# Side-chain recognition between an antibody Fv and a bacterial acylphosphatase

The target, a bacterial acylphosphatase: MDLKVRKHIYFYGRVQGVGFRYYAVQKAGQLGLAGWVRNRYDGSVEMEVEGAETDIDQMILFLQNRTYIWIEDMRVKSMSLEGEYGFYEREDE

The starting Fv: VH: QVQLVQSGAEVKKPGASVKVSCKAFGYDFTGRSMHWVRQAPGQGLEWVGWIFPHLAITNYAQKFQGRVTMTRDTSISTAYMELSRLRSDDTAVYYCARMNVRRGLFEGFAYWGQGTMVTVSS VL: DIQMTQSPSSVSASVGDRVTIACRASQSINKYLNWYQQRPGKAPQLLIYAASSLHSGVPSRFSGSGSGTDFTLTINSLQPEDFATYYCQQDRGKILTFGGGTKLEIK

Modelled complex:
């Protein structure tokens, strides 16, 4: 298996009210990614995601390919692995 | 201050390629999309496409599919648009532009480069 | 792709006049419509976003209205600096399109 990374990501654009969190949970589950996703009050979506970097990239491409999801700006930071399992919606900010 | 500075004018022959650059200042280039818009002399504005620099994700207007390639070099905060198999009707000013996004709302192209004239002639 | 149709293609008017420019989308774009002003030899400048919201620094004589497929830009009491070309542009879809432009000329 490829090396795991963990990333903290803010997504900006048309990312709330467009099925973003639903599709993120589905695709992350399909790819075996761990972490969480939530809405923020400023209109952004916040995510932590852990797994192979290529799988994280595939999830982001999948999200961007949804008809009404439009990621215009993305802020990414690397962080330490947490070794958690599963990917879920976290309570909104 | 956000600023977009483009490469200088180009003169090309039909069949050649051109690569226009757009250097970004005053914001985090890697995390923000860059759009390209052209305008033929005496004509209207035409959207060419956009690039999201983080993963080099692109979308192109159907008219340019197969002839345009948008790339970036994040180390120098620069976006590129390359148009191949040039024709005389590709003669235009090419602009880079950045979408303004606030609180998840799109607020239009608030920032434009100065434009790059590309002339295609025999 | 969503096609944007502007009318008229040109209009002649005098300082102090009220001018209305129309923009129609080939399918509903909700309120995802922007308006730009372009003076000769210059890059376009944003006037209005989200159909009716004024961009910072734009004079209040400019206003936008509409939703769905039919939109208007109105300029009340034209000033000499308003003689330019105006473009609408939709950002509902990821393939953006502009209207053909409306040239506003001094009578």
């Amino acid at each position: 298996m490829d090396l795991k990374v963990r990333k903290h990501i803010y997504f900006y654009g048309r990312v709330q009210g467009v099925g973003f969190r639903y599709y993120a949970v589905q695709k992350a589950g399909q790819l075996g990614l761990a972490g969480w996703v939530r809405n923020r009050y400023d209109g952004s979506v916040e995510m932590e995601v852990e797994g192979a970097e290529t799988d994280i990239d595939q999830m982001i491409l999948f999200l961007q390919n949804r008809t009404y999801i439009w990621i215009e700006d993305m802020r990414v930071k690397s962080m330490s692995l947490e070794g958690e399992y599963g990917f879920y919606e976290r309570e909104d900010e | 201050q956000v600023q977009l500075v483009q490469s200088g004018a180009e003169v090309k022959k039909p069949g050649a390629s051109v690569k226009v650059s757009c250097k970004a200042f005053g914001y985090d280039f890697t995390g923000r999309s860059m759009h390209w818009v052209r305008q033929a002399p005496g004509q209207g504005l035409e959207w060419v496409g956009w690039i999201f620099p983080h993963l080099a994700i692109t979308n192109y207007a159907q008219k340019f599919q197969g002839r345009v390639t948008m790339t970036r070099d994040t180390s120098i905060s620069t976006a590129y648009m390359e148009l191949s198999r040039l024709r005389s009707d590709d003669t235009a000013v090419y602009y880079c532009a950045r979408m303004n996004v606030r609180r998840g709302l799109f607020e239009g192209f608030a920032y434009w480069g100065q434009g790059t004239m590309v002339t295609v002639s025999s | 792709d969503i096609q944007m149709t502007q009318s008229p293609s040109s209009v002649s008017a005098s300082v102090g006049d009220r001018v209305t420019i129309a923009c129609r989308a080939s399918q509903s774009i909700n309120k995802y419509l922007n308006w730009y002003q372009q003076r000769p030899g210059k890059a376009p400048q944003l006037l209005i976003y989200a159909a009716s919201s004024l961009h910072s620094g734009v004079p209040s004589r400019f206003s936008g209205s509409g939703s769905g497929t039919d939109f208007t830009l109105t300029i009340n009491s034209l000033q000499p600096e308003d003689f330019a070309t105006y473009y609408c542009q939709q950002d509902r879809g990821k393939i953006l399109t502009f209207g053909g432009g409306t040239k506003l000329e001094i009578k």

The site ran along a target strand from W70 to M74. On one side lay a helix bearing D57, I60, L61 and Q64, and on the other lay loops bearing G13, R14 and D42. VH faced the strand, helix and loops, while VL approached the region around target R14 and W70.

Binder residues carry the prefix VH or VL, and numbering is sequential along each chain rather than by an antibody scheme. Every statement about binding came from scoring a predicted interface, so structures and outcomes alike were computed, not measured. Each round was compared with its parent, the best design up to that point.

## CDR-L3 and the loop after the helix

Round 1, VL K94S, scored far below the parent and was dropped. The lysine had packed against target W70 and donated hydrogen bonds to the backbone of target Q64, R66 and I69. Serine was probably too short to reach those carbonyls, although the variant could not be placed reliably enough to inspect its contacts.

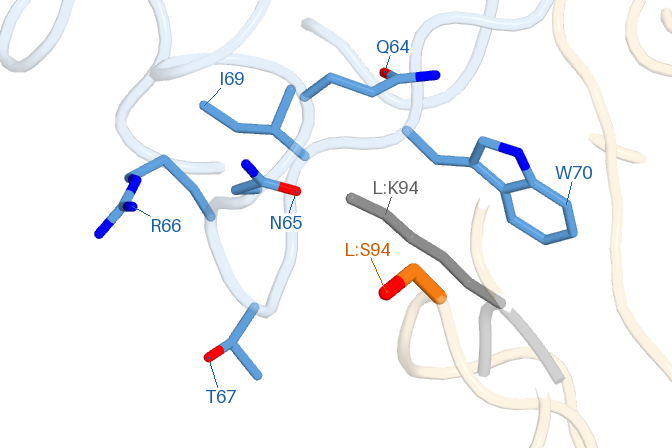
VL K94S near target Q64, R66, I69 and W70, with the old side chain in gray, the new one in orange and target residues in blue. The close-ups each come from a single predicted structure, whose polar contacts are dashed; the discussion ignores those that don't recur across predictions.

## The VH loops along the strand and its flanks

In round 2, VH H54Y was predicted to strengthen binding and gave the new parent. The CDR-H2 histidine had rested on target M74 and V76. Tyrosine kept both, reached target I60 and formed a hydrogen bond to target K7, suggesting that the longer, hydroxyl-tipped ring better spanned the space between strand and helix. Elsewhere, VH V101 gained contact with target Y12.

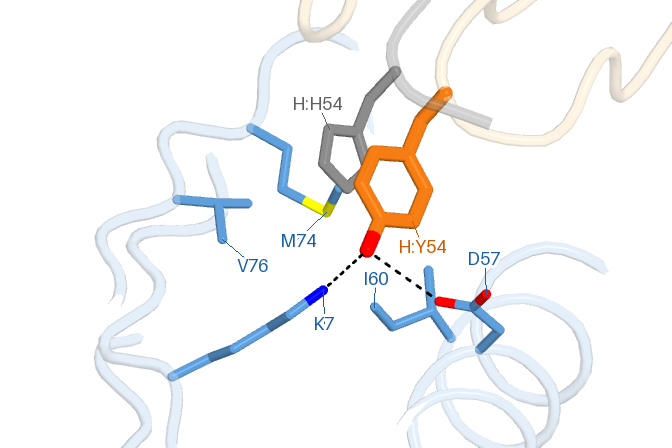
VH H54Y among target K7, D57, I60, M74 and V76.

Round 3, VH R103Y, scored level with the parent and was not kept. Both side chains lay against target D42 from CDR-H3, though the variant lost the contact between VH V101 and target Y12. The arginine's charge apparently offered little advantage, despite its acidic neighbor.

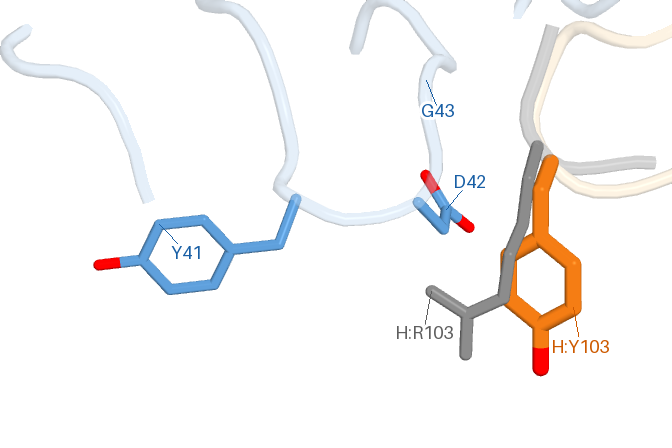
VH R103Y beside target Y41, D42 and G43.

VH R32K, in round 4, was expected to enhance affinity and was carried forward. Like arginine, lysine at this CDR-H1 position formed a salt bridge with target D73 while lying near the positive charge of target R75. Packing was lost between VH L55 and target I60, and between VH V101 and target Y12. The contacts did not explain the gain.

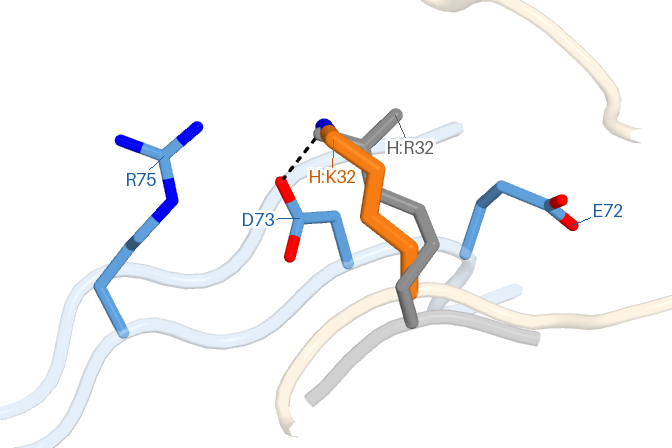
VH R32K beside target E72, D73 and R75.

Round 5 introduced VH G104S, which left predicted binding about the same, and the parent stood. Glycine had only grazed the target loops. Serine fitted against target G13 and G43 and hydrogen-bonded to their backbone. The new bonds may merely have repaid the cost of taking those polar groups out of water.

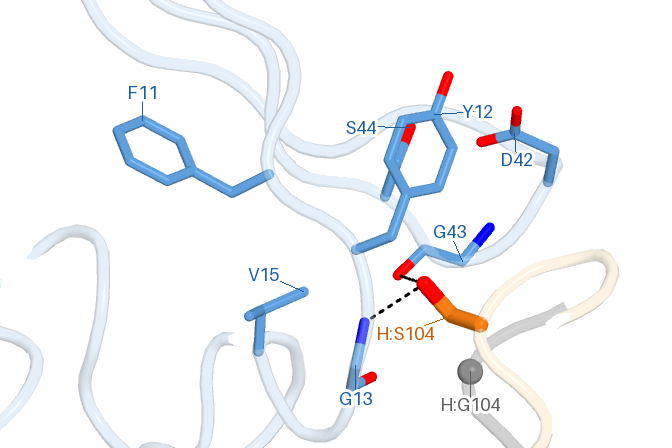
VH G104S among target Y12, G13, D42 and G43.

In round 6, VH R103G scored far above the parent and replaced it. The arginine's packing on target D42 gave way to a main-chain hydrogen bond with the backbone of target G13, and VH V101 regained target Y12. Since tyrosine had brought no such gain, glycine's small size and conformational freedom probably let CDR-H3 settle more closely against the target.

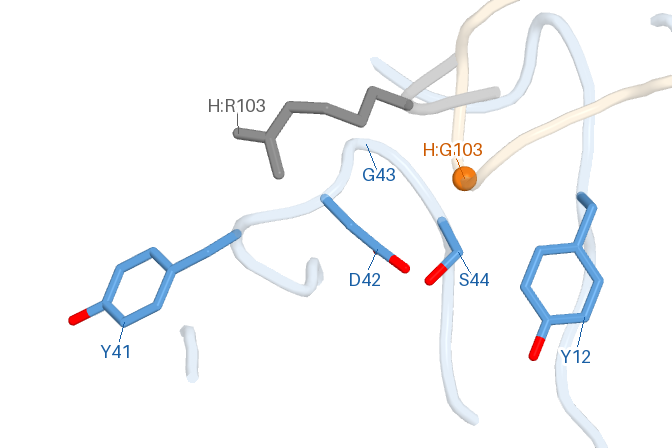
VH R103G near target Y12, Y41, D42 and G43.

## Around target R14 and W70

Round 7, VL G93T, was predicted to be harmless but no better, and was set aside. In CDR-L3, glycine had brushed target R14 and W70, whereas threonine brushed only W70. Elsewhere, VH K32 lay close to the like charge of target R75, at no evident cost.

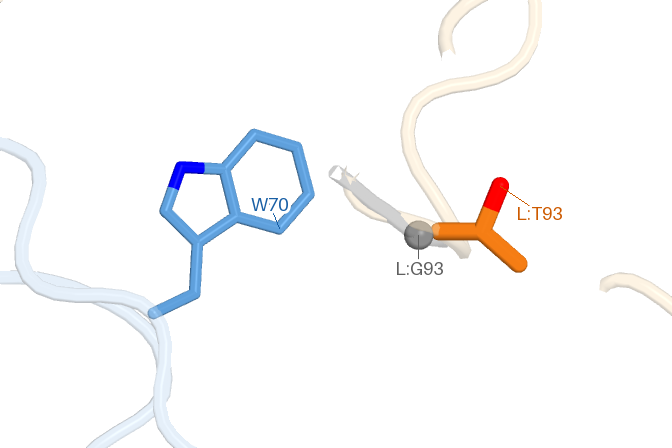
VL G93T beside target W70.

VL G93L, in round 8, scored about the same as the parent, so glycine stayed. Leucine also made only glancing contact with target W70. The tolerance of both polar and nonpolar side chains suggested a position at the margin of the interface.

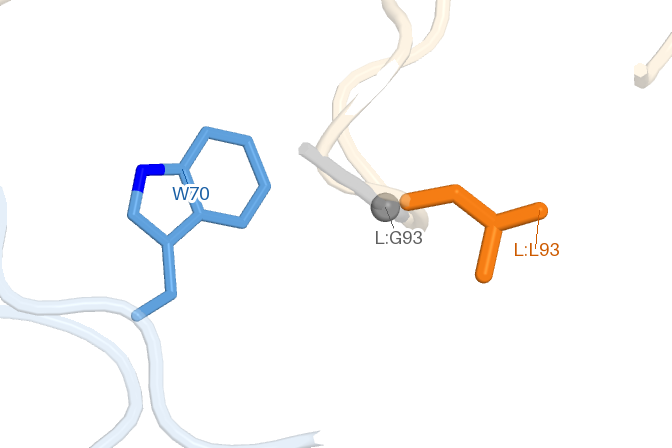
VL G93L beside target W70.

Round 9 paired VH F106N with VL D91W, a combination predicted to be very harmful and not retained. The phenylalanine had packed against target G13, R14, W70 and E72, but asparagine held no lasting contact. Tryptophan preserved the hydrogen bond from the VL backbone to target R14, yet lost the aspartate's salt bridge to that residue and its packing on target W70. VH Y54 also parted from target I60. Lost aromatic packing and lost charge pairing were both plausible causes, and the round could not separate them.

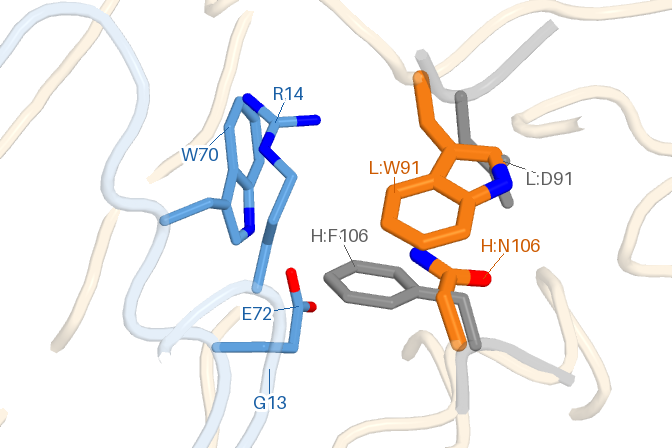
VH F106N and VL D91W among target G13, R14, W70 and E72.

## The strand from target I71 to M74

Round 10 paired VH S33I with VL I95R, a combination predicted to be helpful and retained in the new parent. In CDR-H1, isoleucine kept the packing and main-chain hydrogen bond with target E72, while giving up the serine hydroxyl's bond to that residue's backbone. VH F52 lost contact with target I71. Neither residue at VL position 95 touched the target consistently. Extra nonpolar surface against the strand may have helped, but neither substitution was tested alone, so neither could be credited.

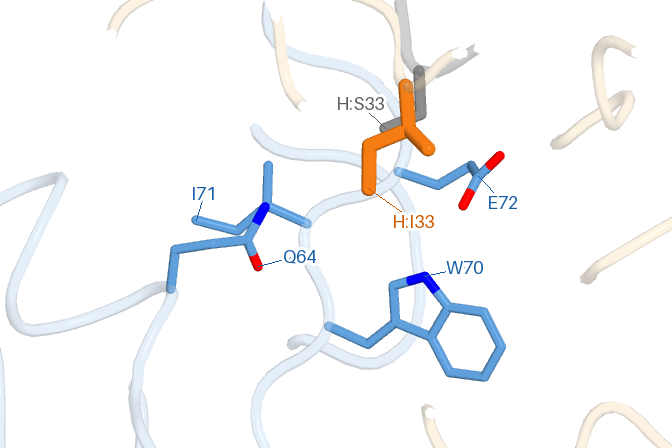
VH S33I near target Q64, W70, I71 and E72.

With VH F52L in round 11, expected affinity hardly moved, and the parent was kept. The CDR-H2 phenylalanine had packed against target Q64 and M74, while leucine only skimmed these and target I71. VH K32 regained a salt bridge to target D73. Either the ring contributed little or that bridge offset its loss.

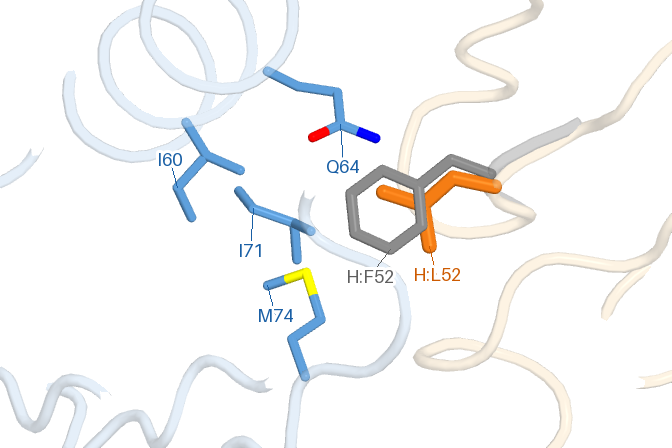
VH F52L among target I60, Q64, I71 and M74.

## Where VL and CDR-H3 met the target loops

Round 12, VL Y32H, was predicted to be neutral and was not adopted. Both rings lay against target R14 from CDR-L1, and histidine added a hydrogen bond to it. The shared packing seemed to matter more than the extra bond.

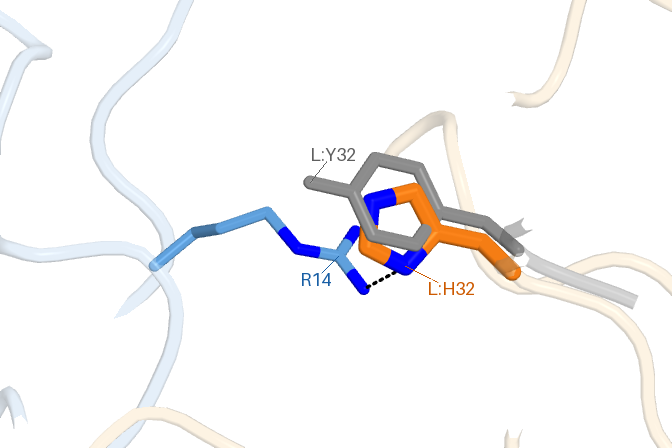
VL Y32H beside target R14.

In round 13, VL K94I was expected to reduce affinity, and lysine remained. Isoleucine made only faint contact with target T67, losing the packing on target W70 and the bonds to the backbone of target Q64, R66 and I69. VL D91 also lost target W70, although VH L55 gained target L61. Taken with the serine variant, this pointed to a need for both lysine's reach and its hydrogen-bonding ammonium group.

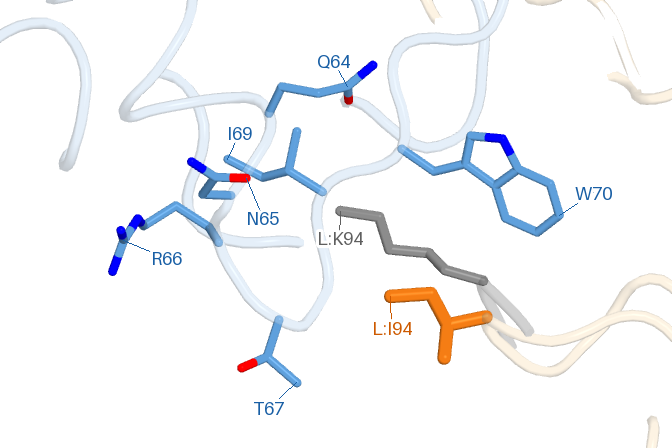
VL K94I near target Q64, R66, T67, I69 and W70.

VH F106H scored on a par with the parent in round 14 and was not carried forward. Histidine preserved the packing against target G13, R14, W70 and E72 and added a hydrogen bond to E72. A flat, largely uncharged ring appeared sufficient, and the added bond brought no net benefit.

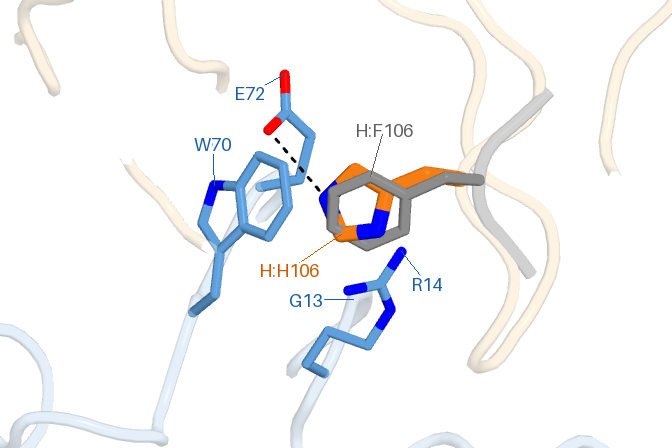
VH F106H among target G13, R14, W70 and E72.

Round 15, VH F106R, was predicted to weaken binding greatly and was discarded. Arginine still touched target W70 and E72, but lost the ring's packing on target G13 and R14 and placed a positive charge beside R14. VL Y32 lost target R14, VL D91 lost its salt bridge and its contact with target W70, and VL R92 came near the like charge of target R14. Repulsion probably disturbed the whole network around that target arginine.

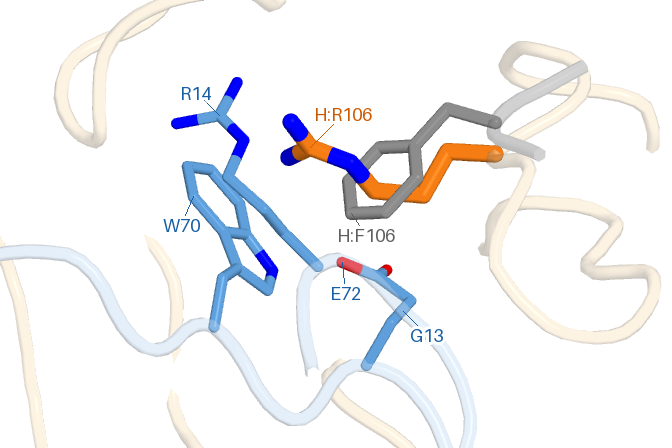
VH F106R among target G13, R14, W70 and E72.

## The interface as a whole

The best design was the parent established in round 10, carrying VH R32K, S33I, H54Y and R103G together with VL I95R. It scored far above the start, and its interface was predicted with confidence.

Its sequence: VH: QVQLVQSGAEVKKPGASVKVSCKAFGYDFTGKIMHWVRQAPGQGLEWVGWIFPYLAITNYAQKFQGRVTMTRDTSISTAYMELSRLRSDDTAVYYCARMNVRGGLFEGFAYWGQGTMVTVSS VL: DIQMTQSPSSVSASVGDRVTIACRASQSINKYLNWYQQRPGKAPQLLIYAASSLHSGVPSRFSGSGSGTDFTLTINSLQPEDFATYYCQQDRGKRLTFGGGTKLEIK

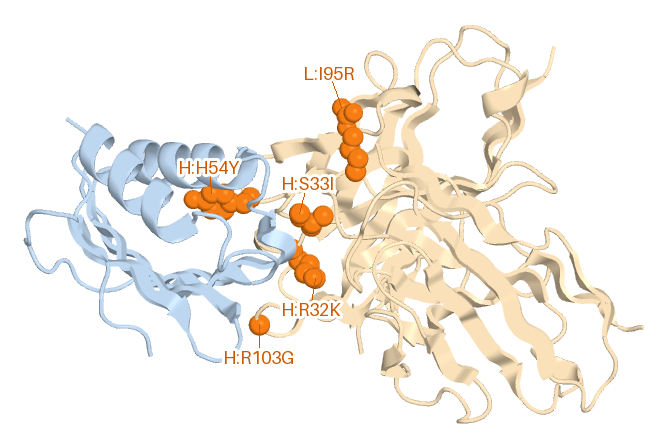
The final complex, with the target in pale blue, the binder in pale orange and side chains that differ from the start as orange spheres.

The predictions favored a binder that engaged the target's exposed backbone. VH G31 and I33 paired with the main chain of target M74 and E72, and VH G103 and G104 with that of target G13 and D42. Glycine was strongly preferred at VH 103, and a long lysine donor at VL 94, facing the loop after the helix. Around target R14 and W70, the favored arrangement was a flat ring at VH 106, either phenylalanine or histidine, probably supported by the acidic VL D91. Tyrosine was preferred at VH 54, where it spanned strand and helix and, in the final model, hydrogen-bonded to target D57. Lysine was preferred at VH 32, beside target D73, while VH I33 and VL R95 were supported only as a pair.

The predictions argued against short or nonpolar replacements for VL K94, a positive charge at VH 106, and removing the VH 106 ring and VL 91 acid together. They were largely indifferent to the substitutions tried at VH 52, VH 104, VL 32 and VL 93, even where these added a hydrogen bond.